# Side-chain choices in a minibinder against citrate lyase acyl carrier protein

This site on the bacterial citrate lyase acyl carrier protein mixes nonpolar side chains with acidic and basic ones, spread over helix, strand and loop. A binder has to cover the greasy patches while compensating any polar groups that it takes out of water.

Target sequence: MELKKAAMAGTVESSDAQITVEPGTNGIELNIESSVIQQYGRQIKAVVLETLKKLDVKNAKVSVVDKGALDCTLKARVEGAVFRSINDDPDTPNPWEVL

Starting minibinder, 94 residues: LKLLEKLFHRIVNLVDTIMALTSKATAKLNKGFRKVNRLVKKIKATKKNRRKNFRQAARIMGKMLKTLYKYASKKKKKMVKMAQKLLKKVRHSS

Computed backbone of the complex, before any changes:
Amino acid sequence: MELKKAAMAGTVESSDAQITVEPGTNGIELNIESSVIQQYGRQIKAVVLETLKKLDVKNAKVSVVDKGALDCTLKARVEGAVFRSINDDPDTPNPWEVL
Amino acid sequence: LKLLEKLFHRIVNLVDTIMALTSKATAKLNKGFRKVNRLVKKIKATKKNRRKNFRQAARIMGKMLKTLYKYASKKKKKMVKMAQKLLKKVRHSS
């Protein structure tokens, strides 16, 4: 899956994470800012990379601003940003349709 | 707790994919989102008031699904209905 445009999901509010994705050419370039980086930085990175792998995203510039998001929120925001980056039609089914 | 988090994951996906939301509806959903986050964190951190917090989180998610249903396209309305079915399972597990 190749990203088509820059996109964003989430907010910088408490307990959320803002994920920004852009098309890339050199694998996954990941930048993480987190209020809990010392304690959970490896876990945040792992969740983001695992989610991108499941979506088959091979090339992207990814920025994460985490304010203590739950793992389920972090996954959903990554999925939302990727979906918005590849989808021009608001009614197109999400390819990972988790429902 | 796993079903609650699964449902929340699906709700956030719907929020991020339903494009016809007004700015007012978006603000309402974000408020519900923050409340559910806070409640799930409490449920994970302590057993005190766990059933109460679980039921409250489920109630807020039900309201969020009603809002999402109002603005969803025909295809997305089916997805919202599936999430509402999952909510019934979540309530039975509490």
């Amino acid at each position: 899956m190749e990203l088509k445009k820059a996109a964003m999901a989430g907010t910088v509010e408490s307990s959320d994470a803002q994920i920004t994705v852009e098309p890339g050419t050199n694998g996954i370039e990941l930048n993480i800012e987190s209020s809990v980086i010392q304690q959970y930085g490896r876990q945040i990175k792992a969740v983001v990379l695992e989610t991108l792998k499941k979506l088959d995203v091979k090339n992207a510039k990814v920025s994460v601003v985490d304010k203590g998001a739950l793992d389920c929120t972090l996954k959903a925001r990554v999925e939302g940003a990727v979906f918005r980056s590849i989808n021009d039609d608001p009614d197109t089914p999400n390819p990972w349709e988790v429902l | 707790l796993k079903l609650l988090e699964k449902l929340f994951h699906r709700i956030v996906n719907l929020v991020d994919t339903i494009m016809a939301l007004t700015s007012k509806a978006t603000a309402k959903l974000n408020k519900g989102f923050r409340k559910v986050n806070r409640l799930v964190k409490k449920i994970k951190a302590t057993k005190k008031n766990r059933r109460k917090n679980f039921r409250q989180a489920a109630r807020i998610m039900g309201k969020m699904l009603k809002t999402l249903y109002k603005y969803a396209s025909k295809k997305k309305k089916k997805m919202v209905k599936m999430a509402q079915k999952l909510l019934k399972k979540v309530r039975h597990s509490s």

The starting design met the target mainly through its first two helices. Each round was built on and compared with the best design so far, called the template. All structures and effects were computed rather than measured, with outcomes drawn from comparisons of predicted interfaces.

## Round 1: Arg10 and Asn37

The binder received methionine in place of Arg10 and leucine in place of Asn37. Arg10, in helix 1, had no stable partner, while Asn37, in helix 2, hydrogen-bonded to target Thr73 and the backbone of target Ser15. The pair underperformed in silico and was dropped.

The binder shifted, with Met10 against target Trp96 and Leu37 against target Ser15 and Leu70. Leucine cannot reproduce the amide's hydrogen bonds, a plausible cost, though the two mutations were not separated.

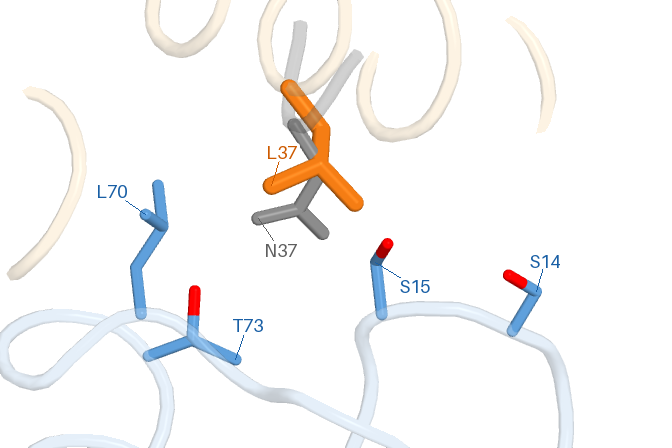
Leucine in place of Asn37 near target Ser15, Leu70 and Thr73, with the old side chain gray, the new one orange and target residues blue. In every panel, a dashed line is a polar contact in that particular model; some don't hold up in repeat predictions, and the text doesn't count them.

## Round 2: Lys75

Phenylalanine went in place of binder Lys75, a helix 4 residue with no lasting target contact. Predicted affinity fell, so the template was kept. The variant could not be placed reliably, leaving no contacts to explain the loss.

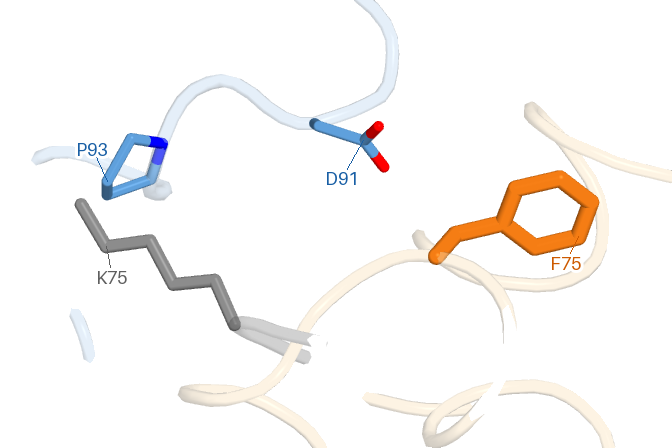
Phenylalanine in place of Lys75, overlaid on the template's pose beside target Asp91 and Pro93.

## Round 3: Met79

Also in helix 4, arginine was tried in place of binder Met79, which had no consistent partner. Predicted binding was essentially unchanged, and methionine stayed. The arginine only grazed target Pro93, Glu97 and Val98, apparently gaining little from its charge.

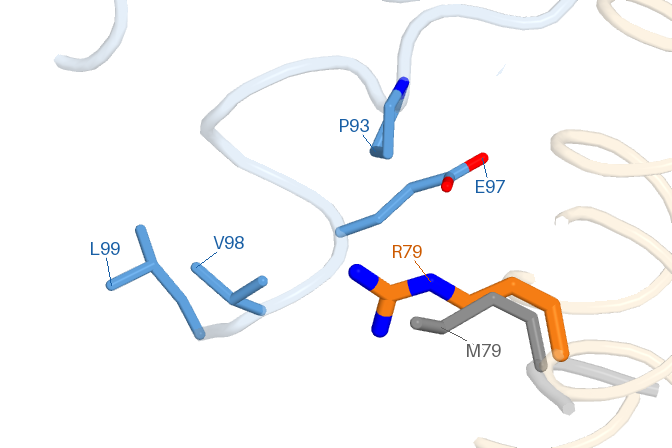
Arginine in place of Met79, with target Pro93, Glu97, Val98 and Leu99.

## Round 4: Ala83

This round put leucine in place of binder Ala83, another helix 4 residue without a regular contact. The variant came out about level in the prediction and was not adopted. Leucine brushed target Leu99, while binder Glu5 left target Cys72 and binder Asn37 lost its bond to the target Ser15 backbone. The larger side chain probably buried too little surface to matter.

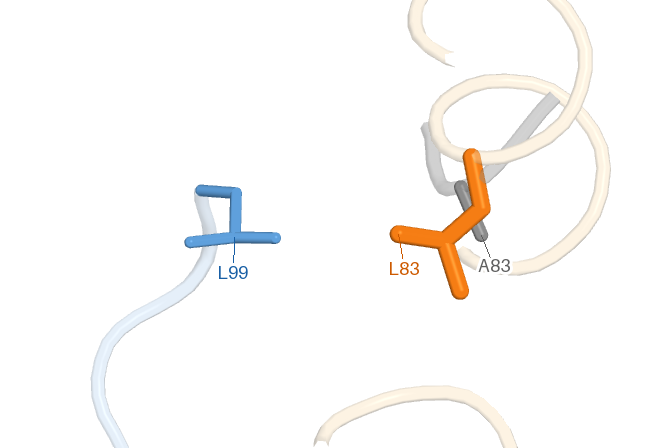
Leucine in place of Ala83, beside target Leu99.

## Round 5: Arg10

Proline was introduced in place of binder Arg10, which did not consistently reach the target. Predicted binding was weaker, and arginine remained. No dependable bound arrangement emerged. Proline lacks the backbone NH that a helix uses for hydrogen bonding, so it may have distorted helix 1.

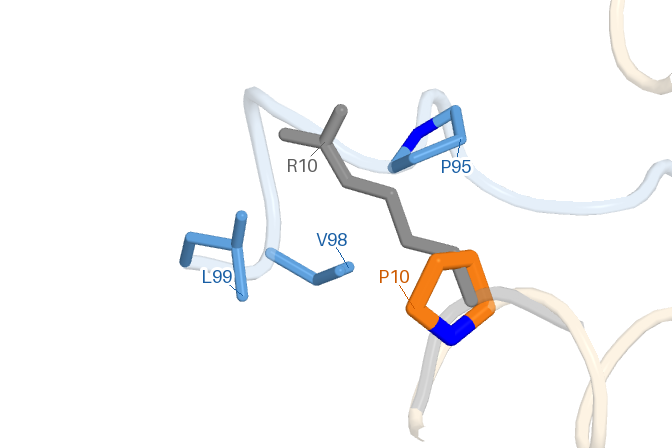
Proline in place of Arg10, with target Pro95, Val98 and Leu99.

## Round 6: Asp16 and Lys44

The binder took asparagine in place of Asp16 and isoleucine in place of Lys44. From helix 1, Asp16 had formed salt bridges with target Arg77 and Arg84, whereas Lys44 in helix 2 just skimmed target Leu70. The variant came out behind in the prediction and was set aside.

Its placement was uncertain. Removing a negative charge that faced two arginines is the likelier cause, but the isoleucine may have contributed.

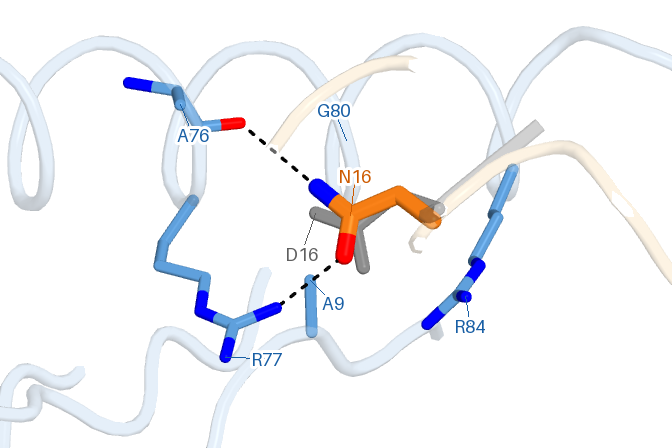
Asparagine in place of binder Asp16, near target Arg77, Gly80 and Arg84.

## Round 7: Glu5 and Val80

Aspartate in place of binder Glu5 was paired with asparagine in place of binder Val80. Glu5, in helix 1, had rested on target Cys72, and Val80, in helix 4, had no fixed partner. Predicted affinity held roughly steady, and the template stood.

The shorter Asp5 hardly reached Cys72. As the binder shifted, its Arg10, Lys76 and Met79 picked up contacts and its Asn37 lost the bond to target Thr73, so gains and losses may have cancelled.

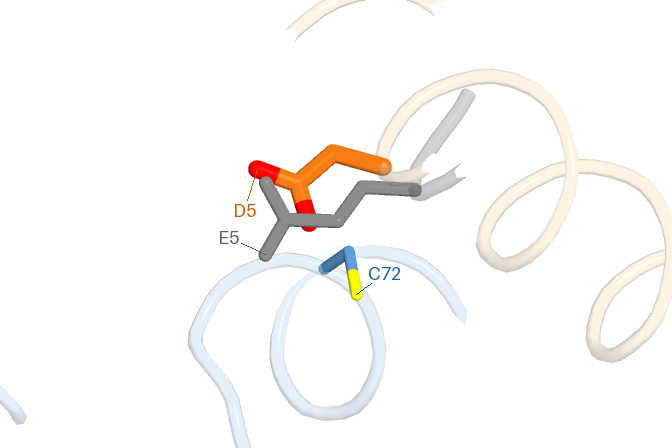
Aspartate in place of Glu5, beside target Cys72.

## Round 8: Phe8 and Lys75

The binder received leucine in place of Phe8 and threonine in place of Lys75. Phe8, in helix 1, had leaned on target Cys72, while Lys75 still lacked a stable contact. This variant outperformed the template in silico and replaced it.

Leu8 kept the Cys72 contact. Thr75 hydrogen-bonded with target Asp91 through both side chain and backbone, and lay against target Pro93. Binder Arg10 and Asn13 also engaged target Trp96. A small polar residue plausibly helped helix 4 settle onto the target loop, although the credit cannot be divided between the mutations.

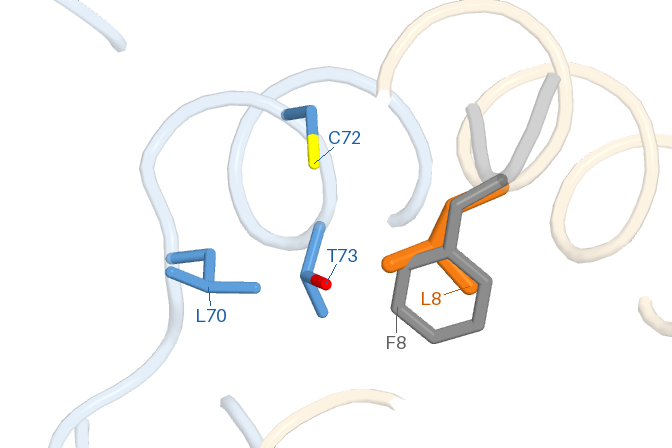
Leucine in place of Phe8, with target Leu70, Cys72 and Thr73.

## Round 9: His9

Glutamate went in place of binder His9, which had touched target Lys75, Ala76 and Glu79 from helix 1 and hydrogen-bonded to that Glu79. Predicted affinity rose, and the mutation was carried forward.

Glu9 touched the same residues but brought its negative charge close to target Glu79. Binder Asp16 gained packing against target Arg77 while losing its salt bridge to target Arg84, and binder Met79 met target Pro93. The positive charge of target Lys75 may have offset the repulsion, but the contacts do not readily explain the gain.

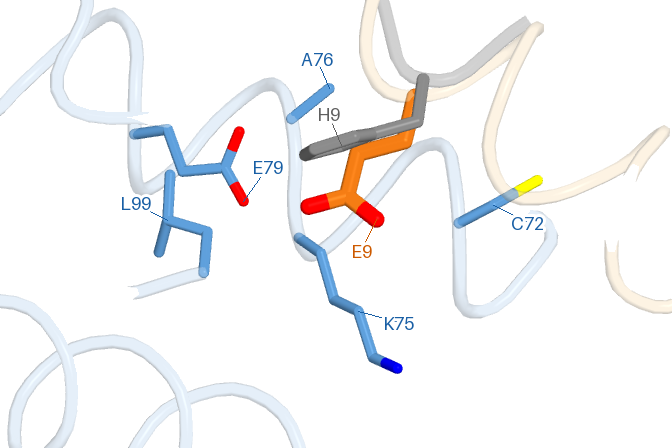
Glutamate in place of His9, near target Lys75, Ala76 and Glu79.

## Round 10: Phe33

In helix 2, serine was tried in place of binder Phe33, whose ring had covered target Asp16 and Thr73. Predicted binding was far weaker, so phenylalanine stayed. No trustworthy complex was obtained. Serine is presumably too small to supply the packing that the ring provided.

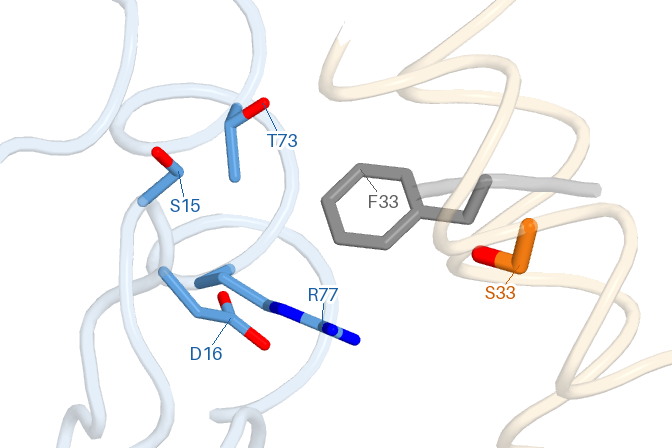
Serine in place of Phe33, overlaid on the template's pose with target Ser15, Asp16, Thr73 and Arg77.

## Round 11: Glu9 and Arg10

The binder took aspartate in place of Glu9 and serine in place of Arg10. Glu9 had contacted target Lys75, Ala76 and Glu79, and Arg10 now lay against target Trp96. The pair came out far behind in the prediction and was discarded.

The binding geometry was left unresolved. Both replacements are shorter and may have failed to reach their partners, though either could account for the loss.

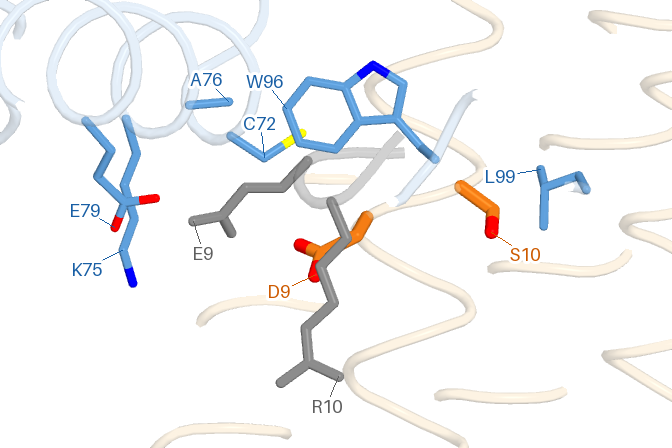
Aspartate in place of Glu9 and serine in place of Arg10, with target Lys75, Ala76, Glu79 and Trp96.

## Round 12: Asn13

Histidine was put in place of binder Asn13, a helix 1 residue hydrogen-bonded to target Glu79, Asn94 and Trp96. Predicted affinity fell sharply, and the template was retained.

The ring touched Glu79 and Trp96 but made none of those bonds. New salt bridges, from binder Glu9 to target Lys75 and from binder Asp16 to target Arg84, did not compensate. The compact amide's arrangement of donor and acceptor probably suited this spot.

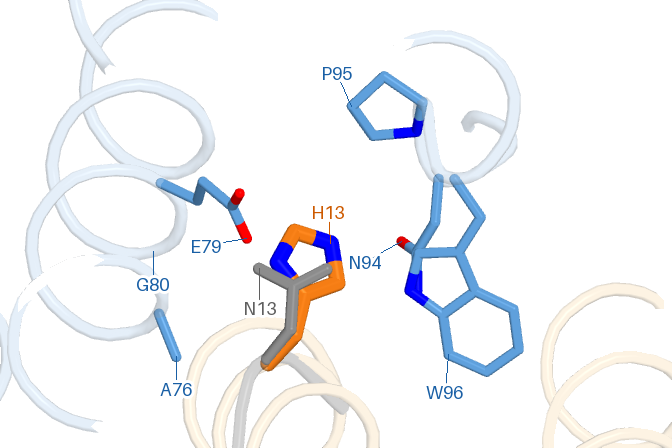
Histidine in place of Asn13, among target Glu79, Asn94 and Trp96.

## Round 13: Glu5 and Glu9

This round combined leucine in place of binder Glu5 with glutamine in place of binder Glu9. The former glutamate had sat on target Cys72, the latter on target Lys75, Ala76 and Glu79. The variant underperformed badly in silico and went no further.

It could not be positioned with confidence. Removing two acids from an already lysine-rich binder may have hurt near the target's basic residues, but neither mutation was tested alone.

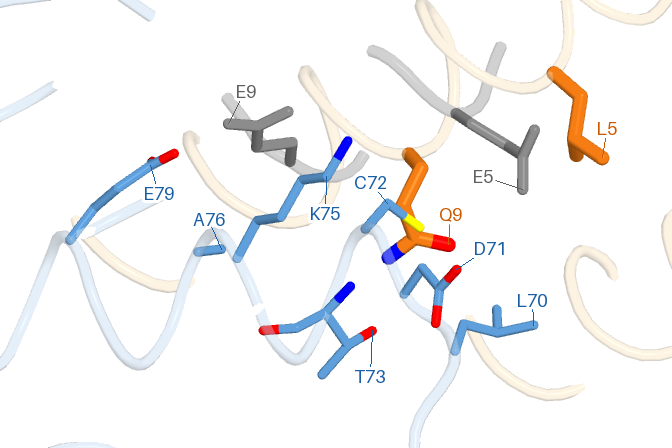
Leucine in place of Glu5 and glutamine in place of Glu9, overlaid on the template's pose near target Cys72, Lys75, Ala76 and Glu79.

## Round 14: Thr75

Asparagine went in place of binder Thr75, which had hydrogen-bonded with target Asp91 and touched target Pro93. Predicted binding was stronger, and this variant became the template.

Asn75 preserved the same kinds of contact, while binder Asn13 and Thr17 gained packing against target Asn94. The amide may have held the loop in a position that fitted helix 1 more closely.

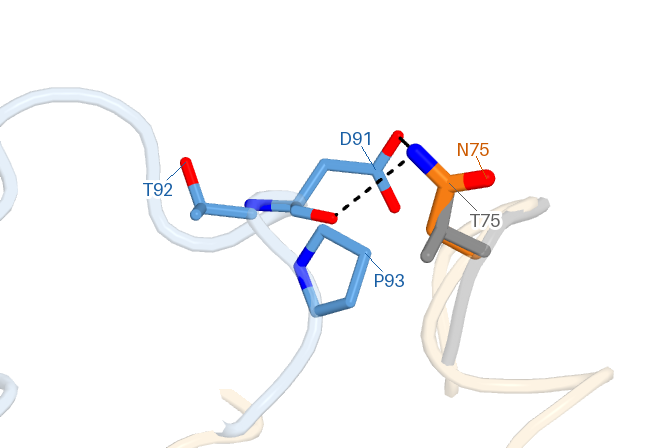
Asparagine in place of Thr75, beside target Asp91, Thr92 and Pro93.

## Round 15: Val12

Threonine was tried in place of binder Val12, which had nestled against target Ala76 and Arg77 from helix 1. The mutation came out behind in the prediction, and valine stayed.

Thr12 kept both neighbours, but the packing of binder Asn13 and Thr17 against target Asn94 was lost, and binder Asn37 switched its hydrogen bond from target Ser15 to Thr73. Since threonine resembles valine in shape, the likely cost was a partly buried hydroxyl with no partner on the target.

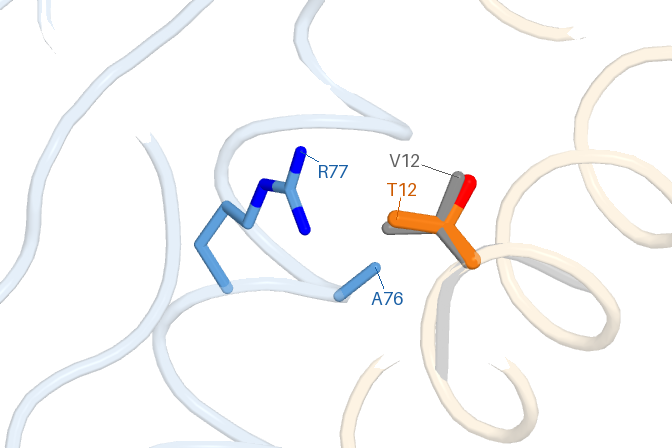
Threonine in place of Val12, with target Ala76 and Arg77.

## Round 16: Arg10

The binder received phenylalanine in place of Arg10, which by now both lay along target Trp96 and hydrogen-bonded to its backbone. Predicted affinity fell steeply, leaving the template unchanged.

Phe10 contacted target Trp96 and Leu99, but its ring could not donate that bond. Nonpolar contact seems to have been a poor substitute for arginine's polar, charged tip.

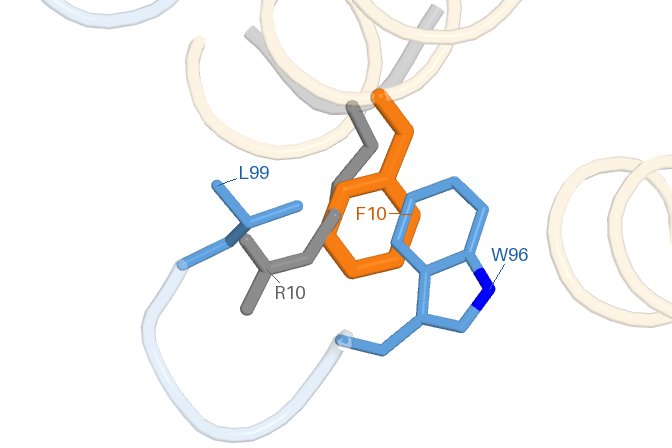
Phenylalanine in place of Arg10, beside target Trp96 and Leu99.

## Round 17: Asn13

Leucine was introduced in place of binder Asn13, the hydrogen-bond partner of target Glu79, Asn94 and Trp96. Predicted binding was much weaker, and asparagine was kept.

Leu13 touched Glu79 and Asn94 without bonding to them, and binder Thr17 lost its packing against target Asn94. As with histidine, filling the space apparently could not replace the polar network.

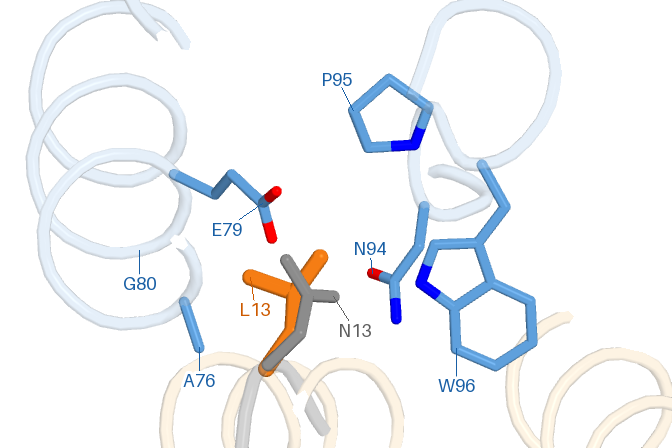
Leucine in place of Asn13, among target Glu79, Asn94 and Trp96.

## What the predictions favor

The best design was the round 14 variant, which came out far ahead of the start in the prediction. It carried leucine in place of Phe8, glutamate in place of His9 and asparagine in place of Lys75.

Final sequence: LKLLEKLLERIVNLVDTIMALTSKATAKLNKGFRKVNRLVKKIKATKKNRRKNFRQAARIMGKMLKTLYKYASKNKKKMVKMAQKLLKKVRHSS

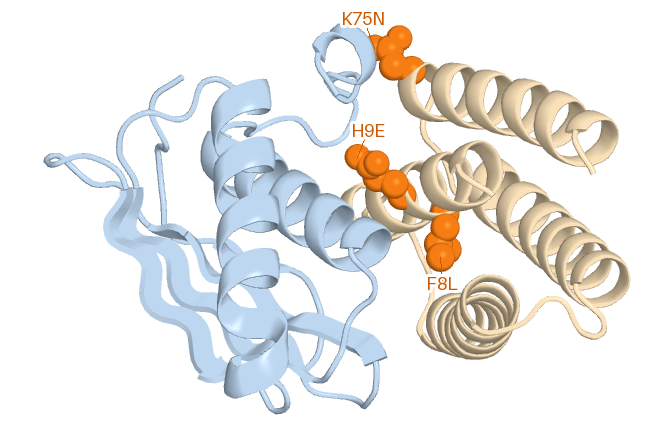
The whole final complex, with the target pale blue, the binder pale orange and side chains that differ from the start as orange spheres.

Along binder helix 1, the predictions favored specific polar partners beside nonpolar packing. Asn13 linked target Glu79, Asn94 and Trp96, Arg10 held target Trp96, and Val12 did better than its polar look-alike. Glutamate beat histidine at position 9, for unclear reasons. An acid at position 16, facing target Arg77, and leucine at position 8, against target Cys72, were supported only by paired mutations.

In binder helix 2, the predictions favored the bulky Phe33 over target Asp16 and Thr73 and, less certainly, a hydrogen-bonding residue at position 37. In helix 4, they favored a small, neutral polar side chain at position 75 facing target Asp91, with asparagine ahead of threonine. The mutations tried at binder positions 79, 80 and 83 made little difference on the starting template.

The changes to avoid, by these predictions, were proline within helix 1, phenylalanine at binder positions 10 or 75, a small residue at 33, a hydroxyl at 12, and trading the hydrogen bonds of Asn13 for packing alone.